The target is a bacterial DUF4160 domain-containing protein.

Target sequence: MPTVLRIRSFRFHFYSNEGIEPAHIHVDTPDGECKFWLNPVELARAGGLPPRVLREIQSLILENERFLLEKFHEYHGR

Starting nanobody, numbered sequentially along the chain: QLQLQESGPGLVKPSETLSLTCTVSGGSINTRGYLWSWIRQPPGKGLEWIGHIYYRVTPSANPSLENRVTISVDTSKNQFSLKLSSVTAADTAVYYCARFGLDGDDGDDMDYRGQGTLVTVSS

The predicted pose of the binder on its target:
Amino acid sequence: MPTVLRIRSFRFHFYSNEGIEPAHIHVDTPDGECKFWLNPVELARAGGLPPRVLREIQSLILENERFLLEKFHEYHGR
Amino acid sequence: QLQLQESGPGLVKPSETLSLTCTVSGGSINTRGYLWSWIRQPPGKGLEWIGHIYYRVTPSANPSLENRVTISVDTSKNQFSLKLSSVTAADTAVYYCARFGLDGDDGDDMDYRGQGTLVTVSS
Repeated sequence: MPTVLRIRSFRFHFYSNEGIEPAHIHVDTPDGECKFWLNPVELARAGGLPPRVLREIQSLILENERFLLEKFHEYHGR
Repeated sequence: QLQLQESGPGLVKPSETLSLTCTVSGGSINTRGYLWSWIRQPPGKGLEWIGHIYYRVTPSANPSLENRVTISVDTSKNQFSLKLSSVTAADTAVYYCARFGLDGDDGDDMDYRGQGTLVTVSS
């Protein structure tokens, strides 16, 4: 489960068994884990996180979307 | 103009289930980009997030309440609902339904909120 990006308390990572899914990113926080689809960026799983945290995470994903997409394809060999 | 209105009993007995419905008018809840949310404010305290639902995503709740919270949606009535089980006096609060925009740079502002409904948990 490689860490792709770490910003403040947020850890952006993949799981090895999700290579056949559409491009996505998991984000760990102290209060839970969420999942976002990439291209386009959209919430996939809220993980018990409050609206303000999800909004902040989505903004960071949008700022880093190209990098996260490249890393997803690189990690999953696609 | 989007409006949200809470409805449901204002008095609930301890150990029973608090049940509220939010009716949305002037816009559709079946819309990407928004978290349709329940929040509450206990007497003398700040706002506490209870849970929310996003377009086609399983509802999510505050972990401190998660085992007691059920959130559902009825798109045909343009409504979403809260059930909070096993209530105690600590659950006495003003309950609001609200819409939070997920798309944006500002983290805190609800763009629409209901008027609020006081729910008292009392014997």

Every structure and binding effect described here is a computational prediction, not a measurement.

Round 1 makes two binder edits, L35F and D108S. The variant is predicted to bind about as well as the start, which stays the best design so far. The pose changes, however: Leu35 in CDR1 rests against target Pro51 and Leu54, whereas Phe35 meets target Pro22, Trp37 and Pro40. Position 108 in CDR3 makes no lasting contact in either design.

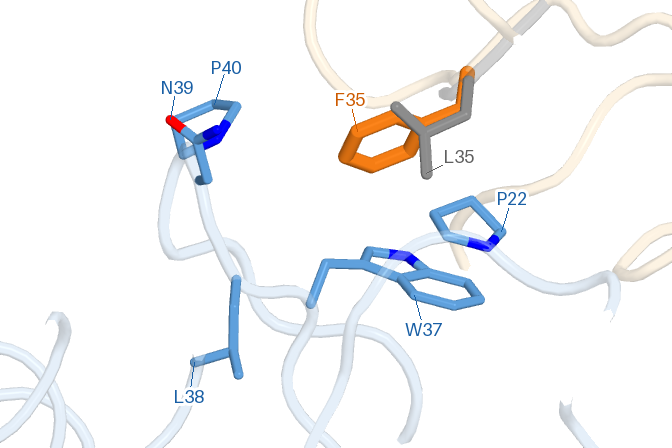
L35F near target Pro22, Trp37 and Pro40, with the old binder laid onto the new pose, the old side chain gray, the new one orange and target residues blue. Only one of the repeated predictions is pictured each time, with dashes for its possible hydrogen bonds; the text counts only contacts that most of the models share.

Round 2, R32I with L35V, yields a binder expected to grip the target less firmly than the start. The edits remove the salt bridge from CDR1 Arg32 to target Glu42 and shorten the side chain that reaches target Pro51 and Leu54. The variant has no reliable pose, and either loss could be responsible.

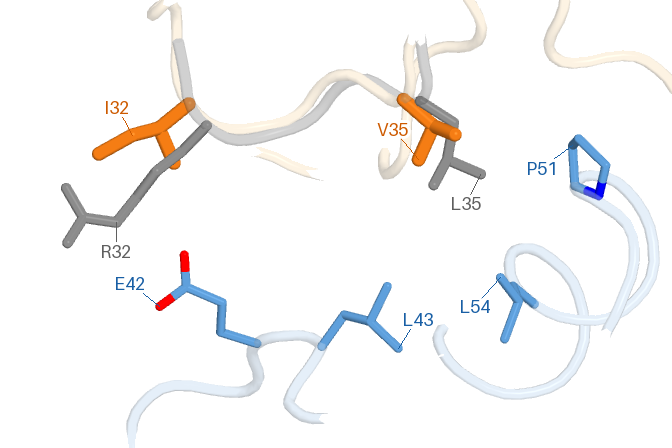
R32I and L35V overlaid on the earlier pose, with target Glu42, Leu43, Pro51 and Leu54.

Round 3 tries A61L. Predicted affinity stands below that of the start. Ala61 in CDR2 only grazes target Gly48, and the leucine variant cannot be placed with confidence. There may be little room for a larger side chain, though so faint a contact explains little.

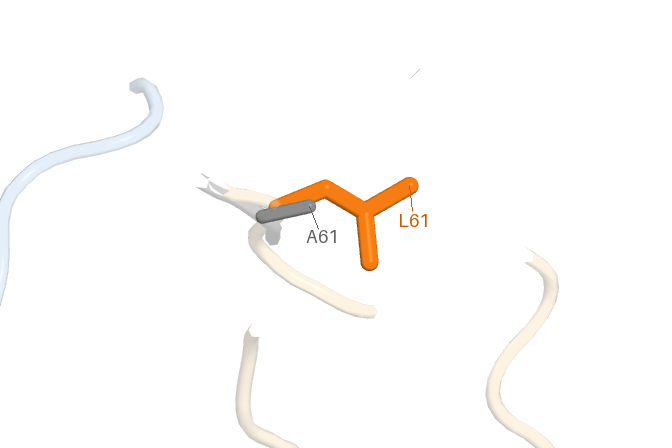
A61L, with no target residue near enough to draw.

Round 4 tests G101D, a stronger predicted hit than the start. Gly101 in CDR3 hydrogen-bonds to target Arg55 through its backbone, while Asp101 only brushes that residue. Elsewhere in the loop, Asp105 gains a backbone hydrogen bond to the same arginine and Asp109 settles against it. The benefit may come from a rearranged loop and more negative charge near a positive side chain. G101D is carried forward.

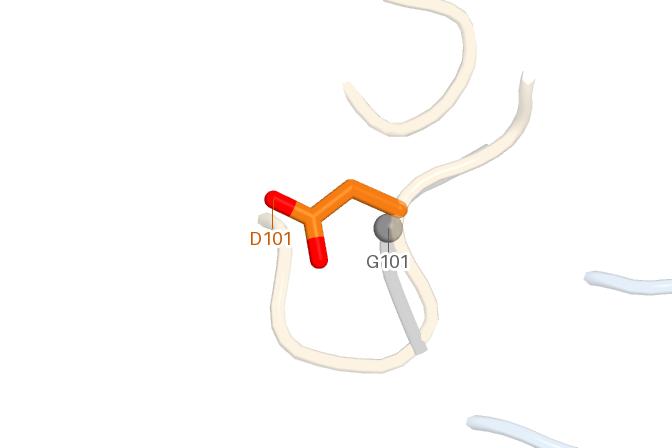
G101D, with no target residue within drawing range.

Round 5 makes R32Y. The modelled interface binds far worse than that of the best design so far, and no dependable pose emerges. Tyrosine lacks the positive charge that pairs binder Arg32 with target Glu42. This single edit suggests that the salt bridge matters, although the ring may also fit poorly.

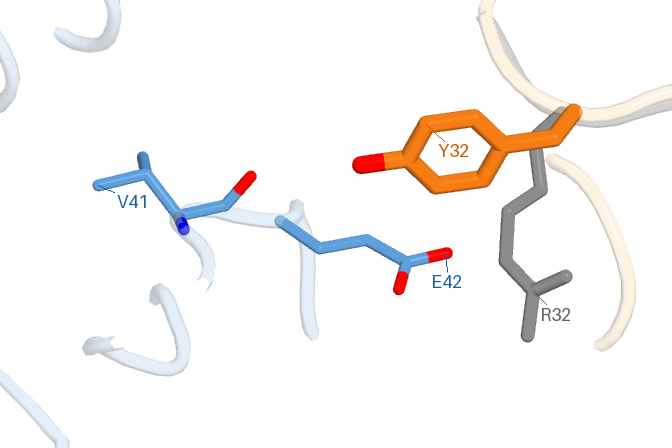
R32Y overlaid on the earlier pose, beside target Val41 and Glu42.

Round 6 pairs Y54W with D105E, yielding a binder predicted to grip far less firmly than the best design so far. Tyr54 in CDR2 lies against target Glu42 and Leu43, and the backbone of binder Asp105 bonds to target Arg55. A bulkier ring or a longer acid could disturb these contacts, but the new pose is uncertain and the effects cannot be separated.

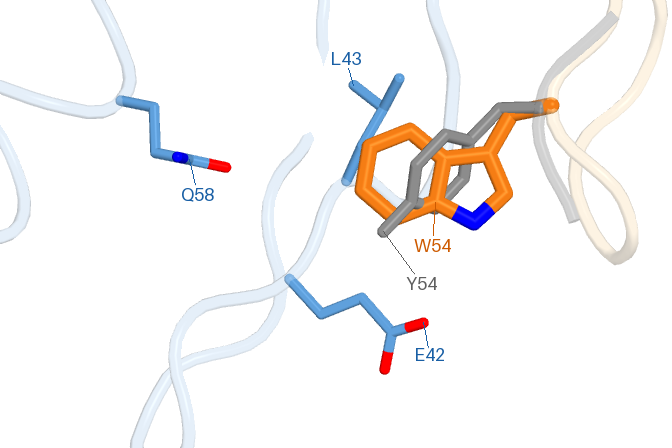
Y54W overlaid on the earlier pose, with target Glu42, Leu43 and Gln58.

Round 7 tries V57D. Computed affinity falls far below that of the best design so far. Val57 in CDR2 makes a nonpolar contact with target Ala44, and the variant finds no convincing pose. Burying a charge against an alanine methyl group is probably costly.

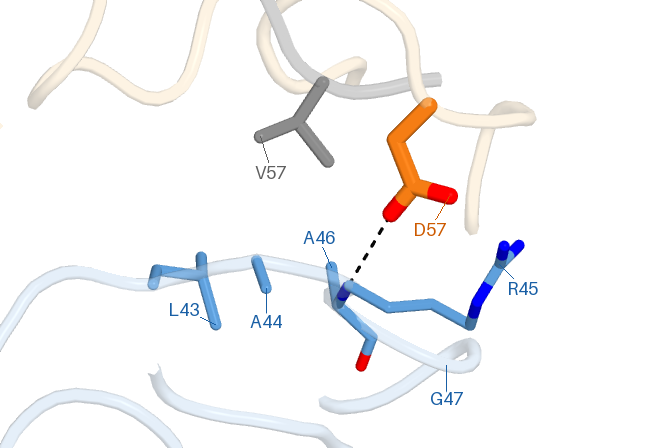
V57D beside the target stretch from Leu43 to Gly47.

Round 8 combines Y54F and D106Y, giving a much weaker predicted hit than the best design so far. Binder Asp106 holds target Arg55 through a salt bridge and a backbone hydrogen bond, and tyrosine cannot supply the charge. Binder position 54 also loses its hydroxyl beside target Glu42. The pose is unresolved, and either edit may contribute.

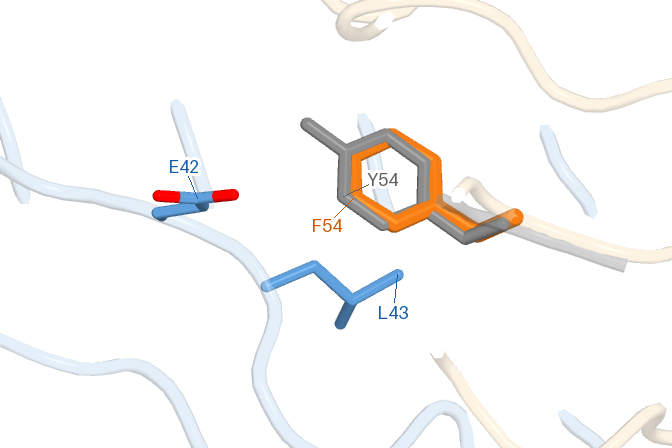
Y54F beside target Glu42 and Leu43.

Round 9 takes Y54F alone. This variant is predicted to bind far worse than the best design so far, and it has no trustworthy pose. Phenylalanine keeps the ring that lies on target Glu42 and Leu43, so the tyrosine hydroxyl appears important, perhaps as a polar partner for the glutamate. This edit could by itself account for round 8.

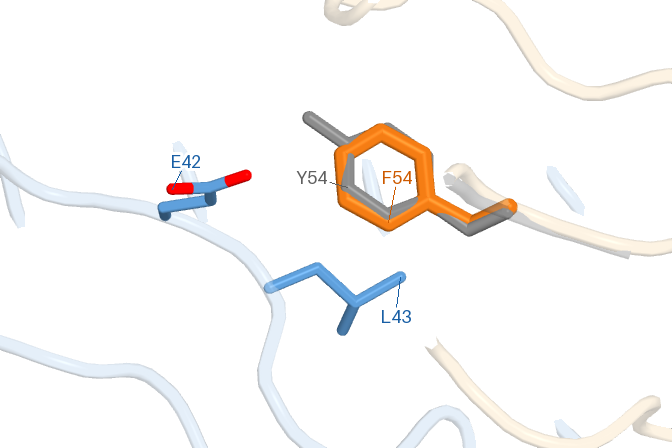
Y54F overlaid on the earlier pose, with target Glu42 and Leu43.

Round 10, S60Q with D109Y, yields a far looser predicted grip than that of the best design so far. Ser60 in CDR2 sits against target Ala46 and hydrogen-bonds to the backbone of target Gly48, while binder Asp109 forms a salt bridge with target Arg55. The variant cannot be placed reliably. Glutamine may be too long, the lost charge may matter, or both.

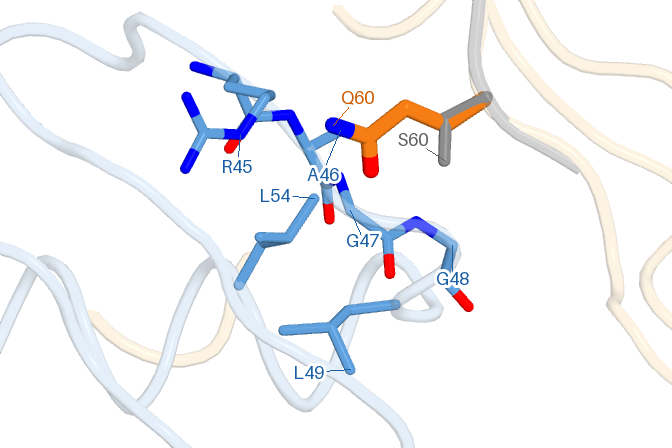
S60Q overlaid on the earlier pose, with target Arg45 through Leu49 and Leu54.

Round 11 makes V57G and D109A. Expected affinity stands far below that of the best design so far, with no settled pose. Both edits trim side chains, removing the valine that covers target Ala44 and the carboxylate that pairs with target Arg55. Their shares in the decline are unknown.

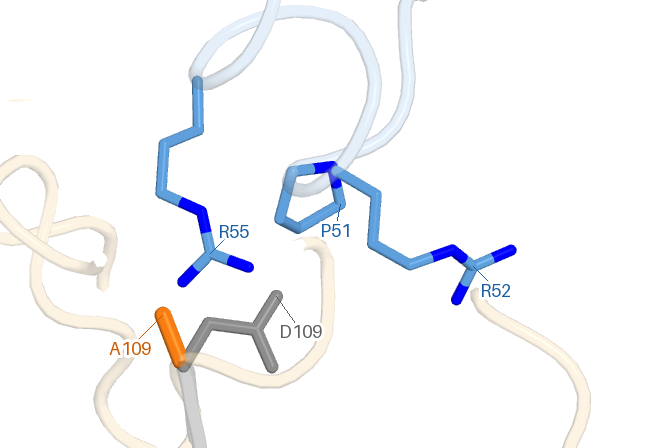
D109A overlaid on the earlier pose, with target Pro51, Arg52 and Arg55.

Round 12 tests H52M with L102E, a far weaker modelled hit than the best design so far. His52 in CDR2 rests on target Pro50 and Pro51, and Leu102 in CDR3 fits against target Leu54, Arg55 and Gln58. No clear pose remains. Losing the ring beside the prolines or putting a charge in the leucine's place could each be harmful.

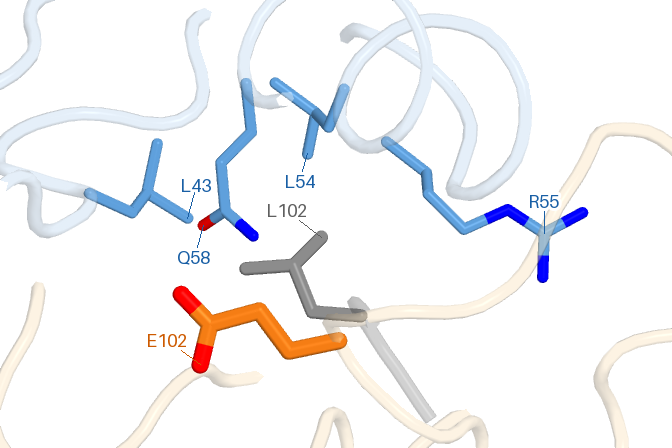
L102E overlaid on the earlier pose, with target Leu43, Leu54, Arg55 and Gln58.

Round 13 tries F100H. The interface is predicted to bind about as well as that of the best design so far, and the edit is not kept. Histidine at this CDR3 position touches target Pro51, as phenylalanine does. Packing is lost between binder Leu102 and target Gln58, and between binder Asp109 and target Arg55, at no evident cost.

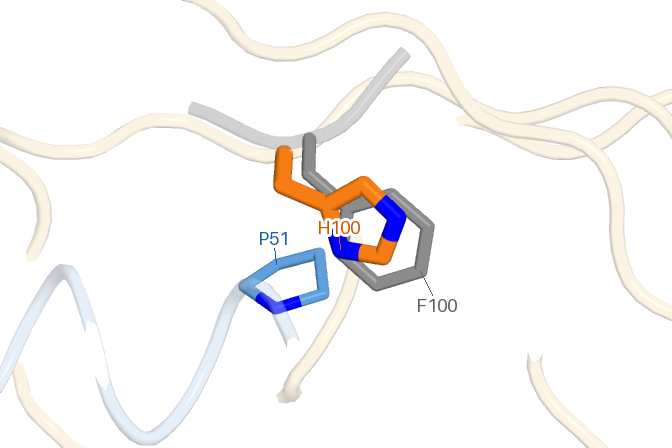
F100H beside target Pro51.

Round 14, F100N with G107D, yields a binder expected to grip more firmly than the best design so far. Binder Asn100 still meets target Pro51, while position 107 gives up a faint touch on target Arg55. Binder Tyr54 gains a hydrogen bond to target Glu42. Around target Arg55, binder Asp101 gains a backbone hydrogen bond, Gly104 and Asp105 lose theirs, and Asp109 loses its packing. The benefit looks indirect and cannot be assigned to either edit. Both are carried forward.

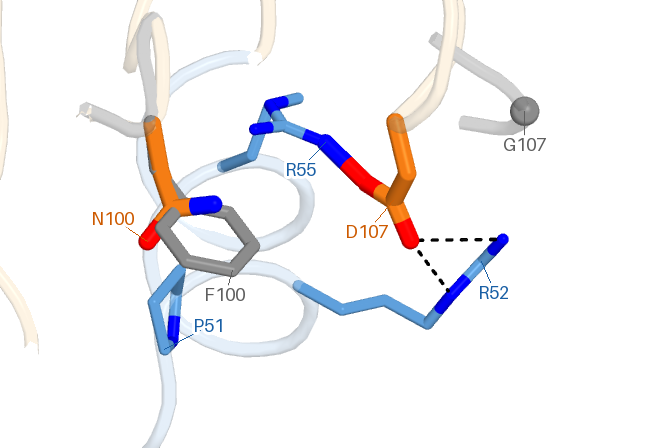
F100N and G107D with target Pro51, Arg52 and Arg55.

Round 15 makes D103N and D106Q in CDR3. Predicted affinity rises above that of the best design so far, and both are kept. The hydrogen bond from binder Asp103 to target Gln58 fades to a light touch with asparagine, and position 106 loses its marginal contact with target Arg55. These contacts do not explain the gain.

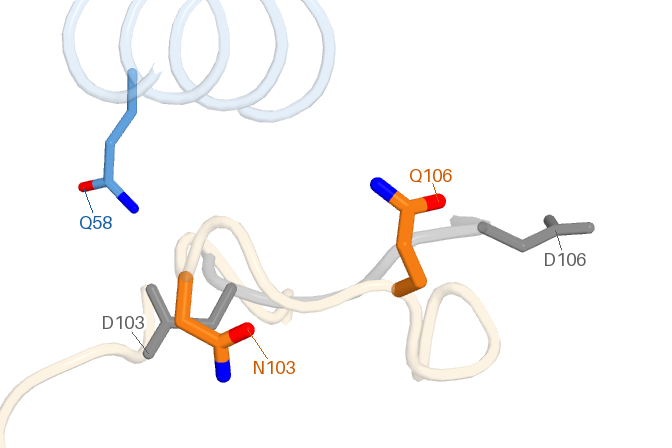
D103N and D106Q with target Gln58.

Round 16 tests N100F, a stronger predicted hit than the best design so far. Where binder Asn100 reaches only target Pro51, Phe100 also covers target Arg52 and Arg55. New backbone hydrogen bonds link binder Asp105 to target Arg55, and binder Gln106 and Asp108 to target Arg52. Phenylalanine here previously met only the proline, so the intervening CDR3 edits probably let its ring do more. The edit is kept.

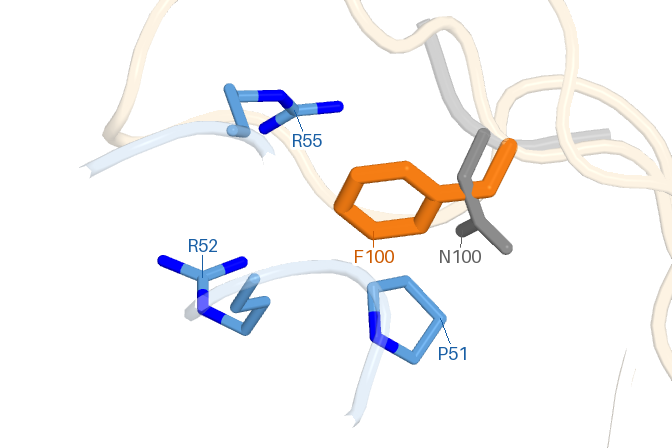
N100F with target Pro51, Arg52 and Arg55.

Round 17 combines R32L and Q106L. The modelled interface binds worse than that of the best design so far. Binder Leu32 scarcely reaches target Glu42, so the salt bridge is gone, and binder Tyr54 loses its hydrogen bond and packing there too. Binder Gln106 hydrogen-bonds to target Arg52 and lies along target Arg55 and Glu56, whereas leucine only rests against target Arg55 and Ser59. Polar losses at either site could explain the result.

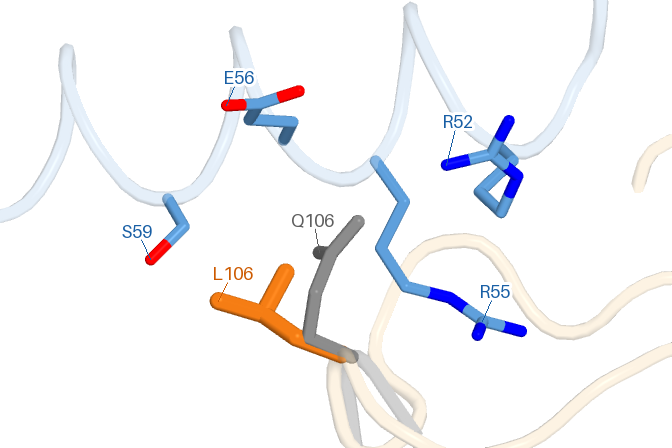
Q106L with target Arg52, Arg55, Glu56 and Ser59.

Round 18 makes V57Y, yielding a binder predicted to hold the target far less firmly than the best design so far. The compact contact between binder Val57 and target Ala44 gives way to an uncertain pose. Tyrosine is probably too large for this space.

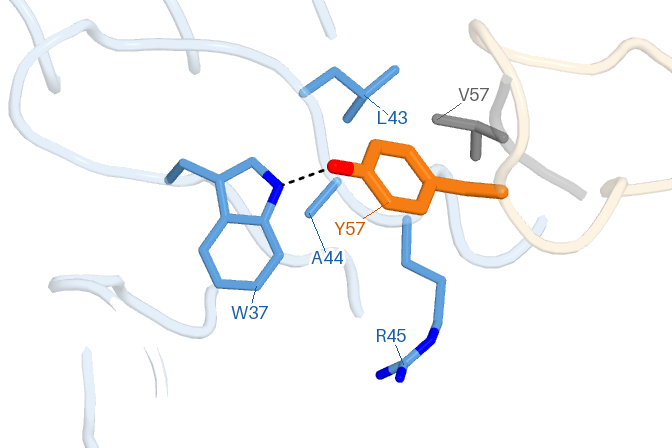
V57Y with target Trp37, Leu43, Ala44 and Arg45.

Round 19 tries V57S with D101E. Computed affinity stands far below that of the best design so far, with no credible pose. Serine offers target Ala44 less nonpolar surface than valine, and glutamate may disturb the loop where the backbone of binder Asp101 bonds to target Arg55. The first explanation agrees with the other edits at position 57, but this round does not isolate it.

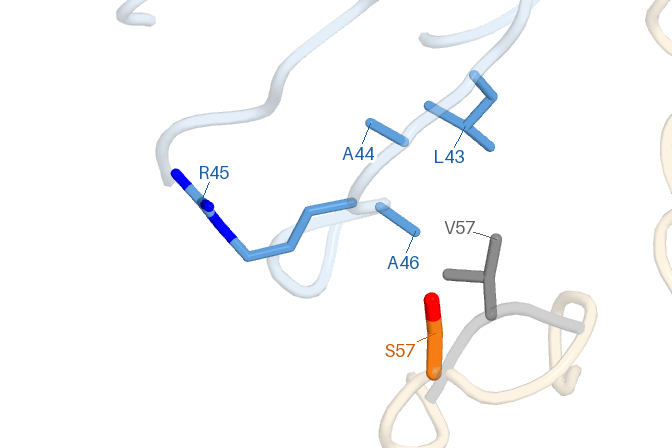
V57S with target Leu43, Ala44, Arg45 and Ala46.

The best design overall comes from round 16. It carries G101D, D103N, D106Q and G107D, with position 100 back to phenylalanine. It is predicted to bind far better than the start, and its interface is modelled with confidence.

Final sequence: QLQLQESGPGLVKPSETLSLTCTVSGGSINTRGYLWSWIRQPPGKGLEWIGHIYYRVTPSANPSLENRVTISVDTSKNQFSLKLSSVTAADTAVYYCARFDLNGDQDDDMDYRGQGTLVTVSS

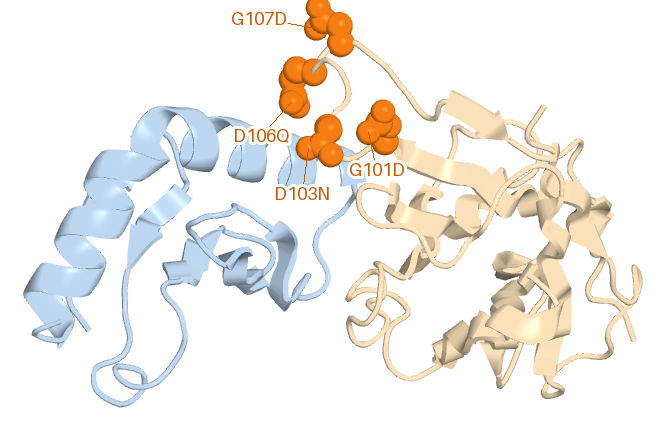
The whole final complex, with the target pale blue, the binder pale orange and side chains that differ from the start as orange spheres.

The predictions favor a binder that spans a strand, a loop and a helix of this target. On the strand, target Glu42 is best served by a positive charge from binder Arg32 and a hydroxyl-bearing ring from binder Tyr54, while target Ala44 suits the compact, nonpolar binder Val57. The small binder Ser60 hydrogen-bonds to the loop backbone at target Gly48, and binder Leu35, Trp49 and His52 supply nonpolar and ring surfaces around target Pro50 and Pro51.

On the helix, the predictions favor hydrophobic packing by binder Phe100 and Leu102, amides at binder positions 103 and 106 near target Gln58 and Arg52, and an acidic CDR3, including Asp101, whose backbone bonds to target Arg52 and Arg55. They disfavor removing the binder's charge at 32 or hydroxyl at 54, placing an acid or a large ring at 57, and enlarging Ala61 to leucine. Replacing binder His52, Ser60, Leu102 or Asp109 also looks risky, though that evidence comes only from paired edits.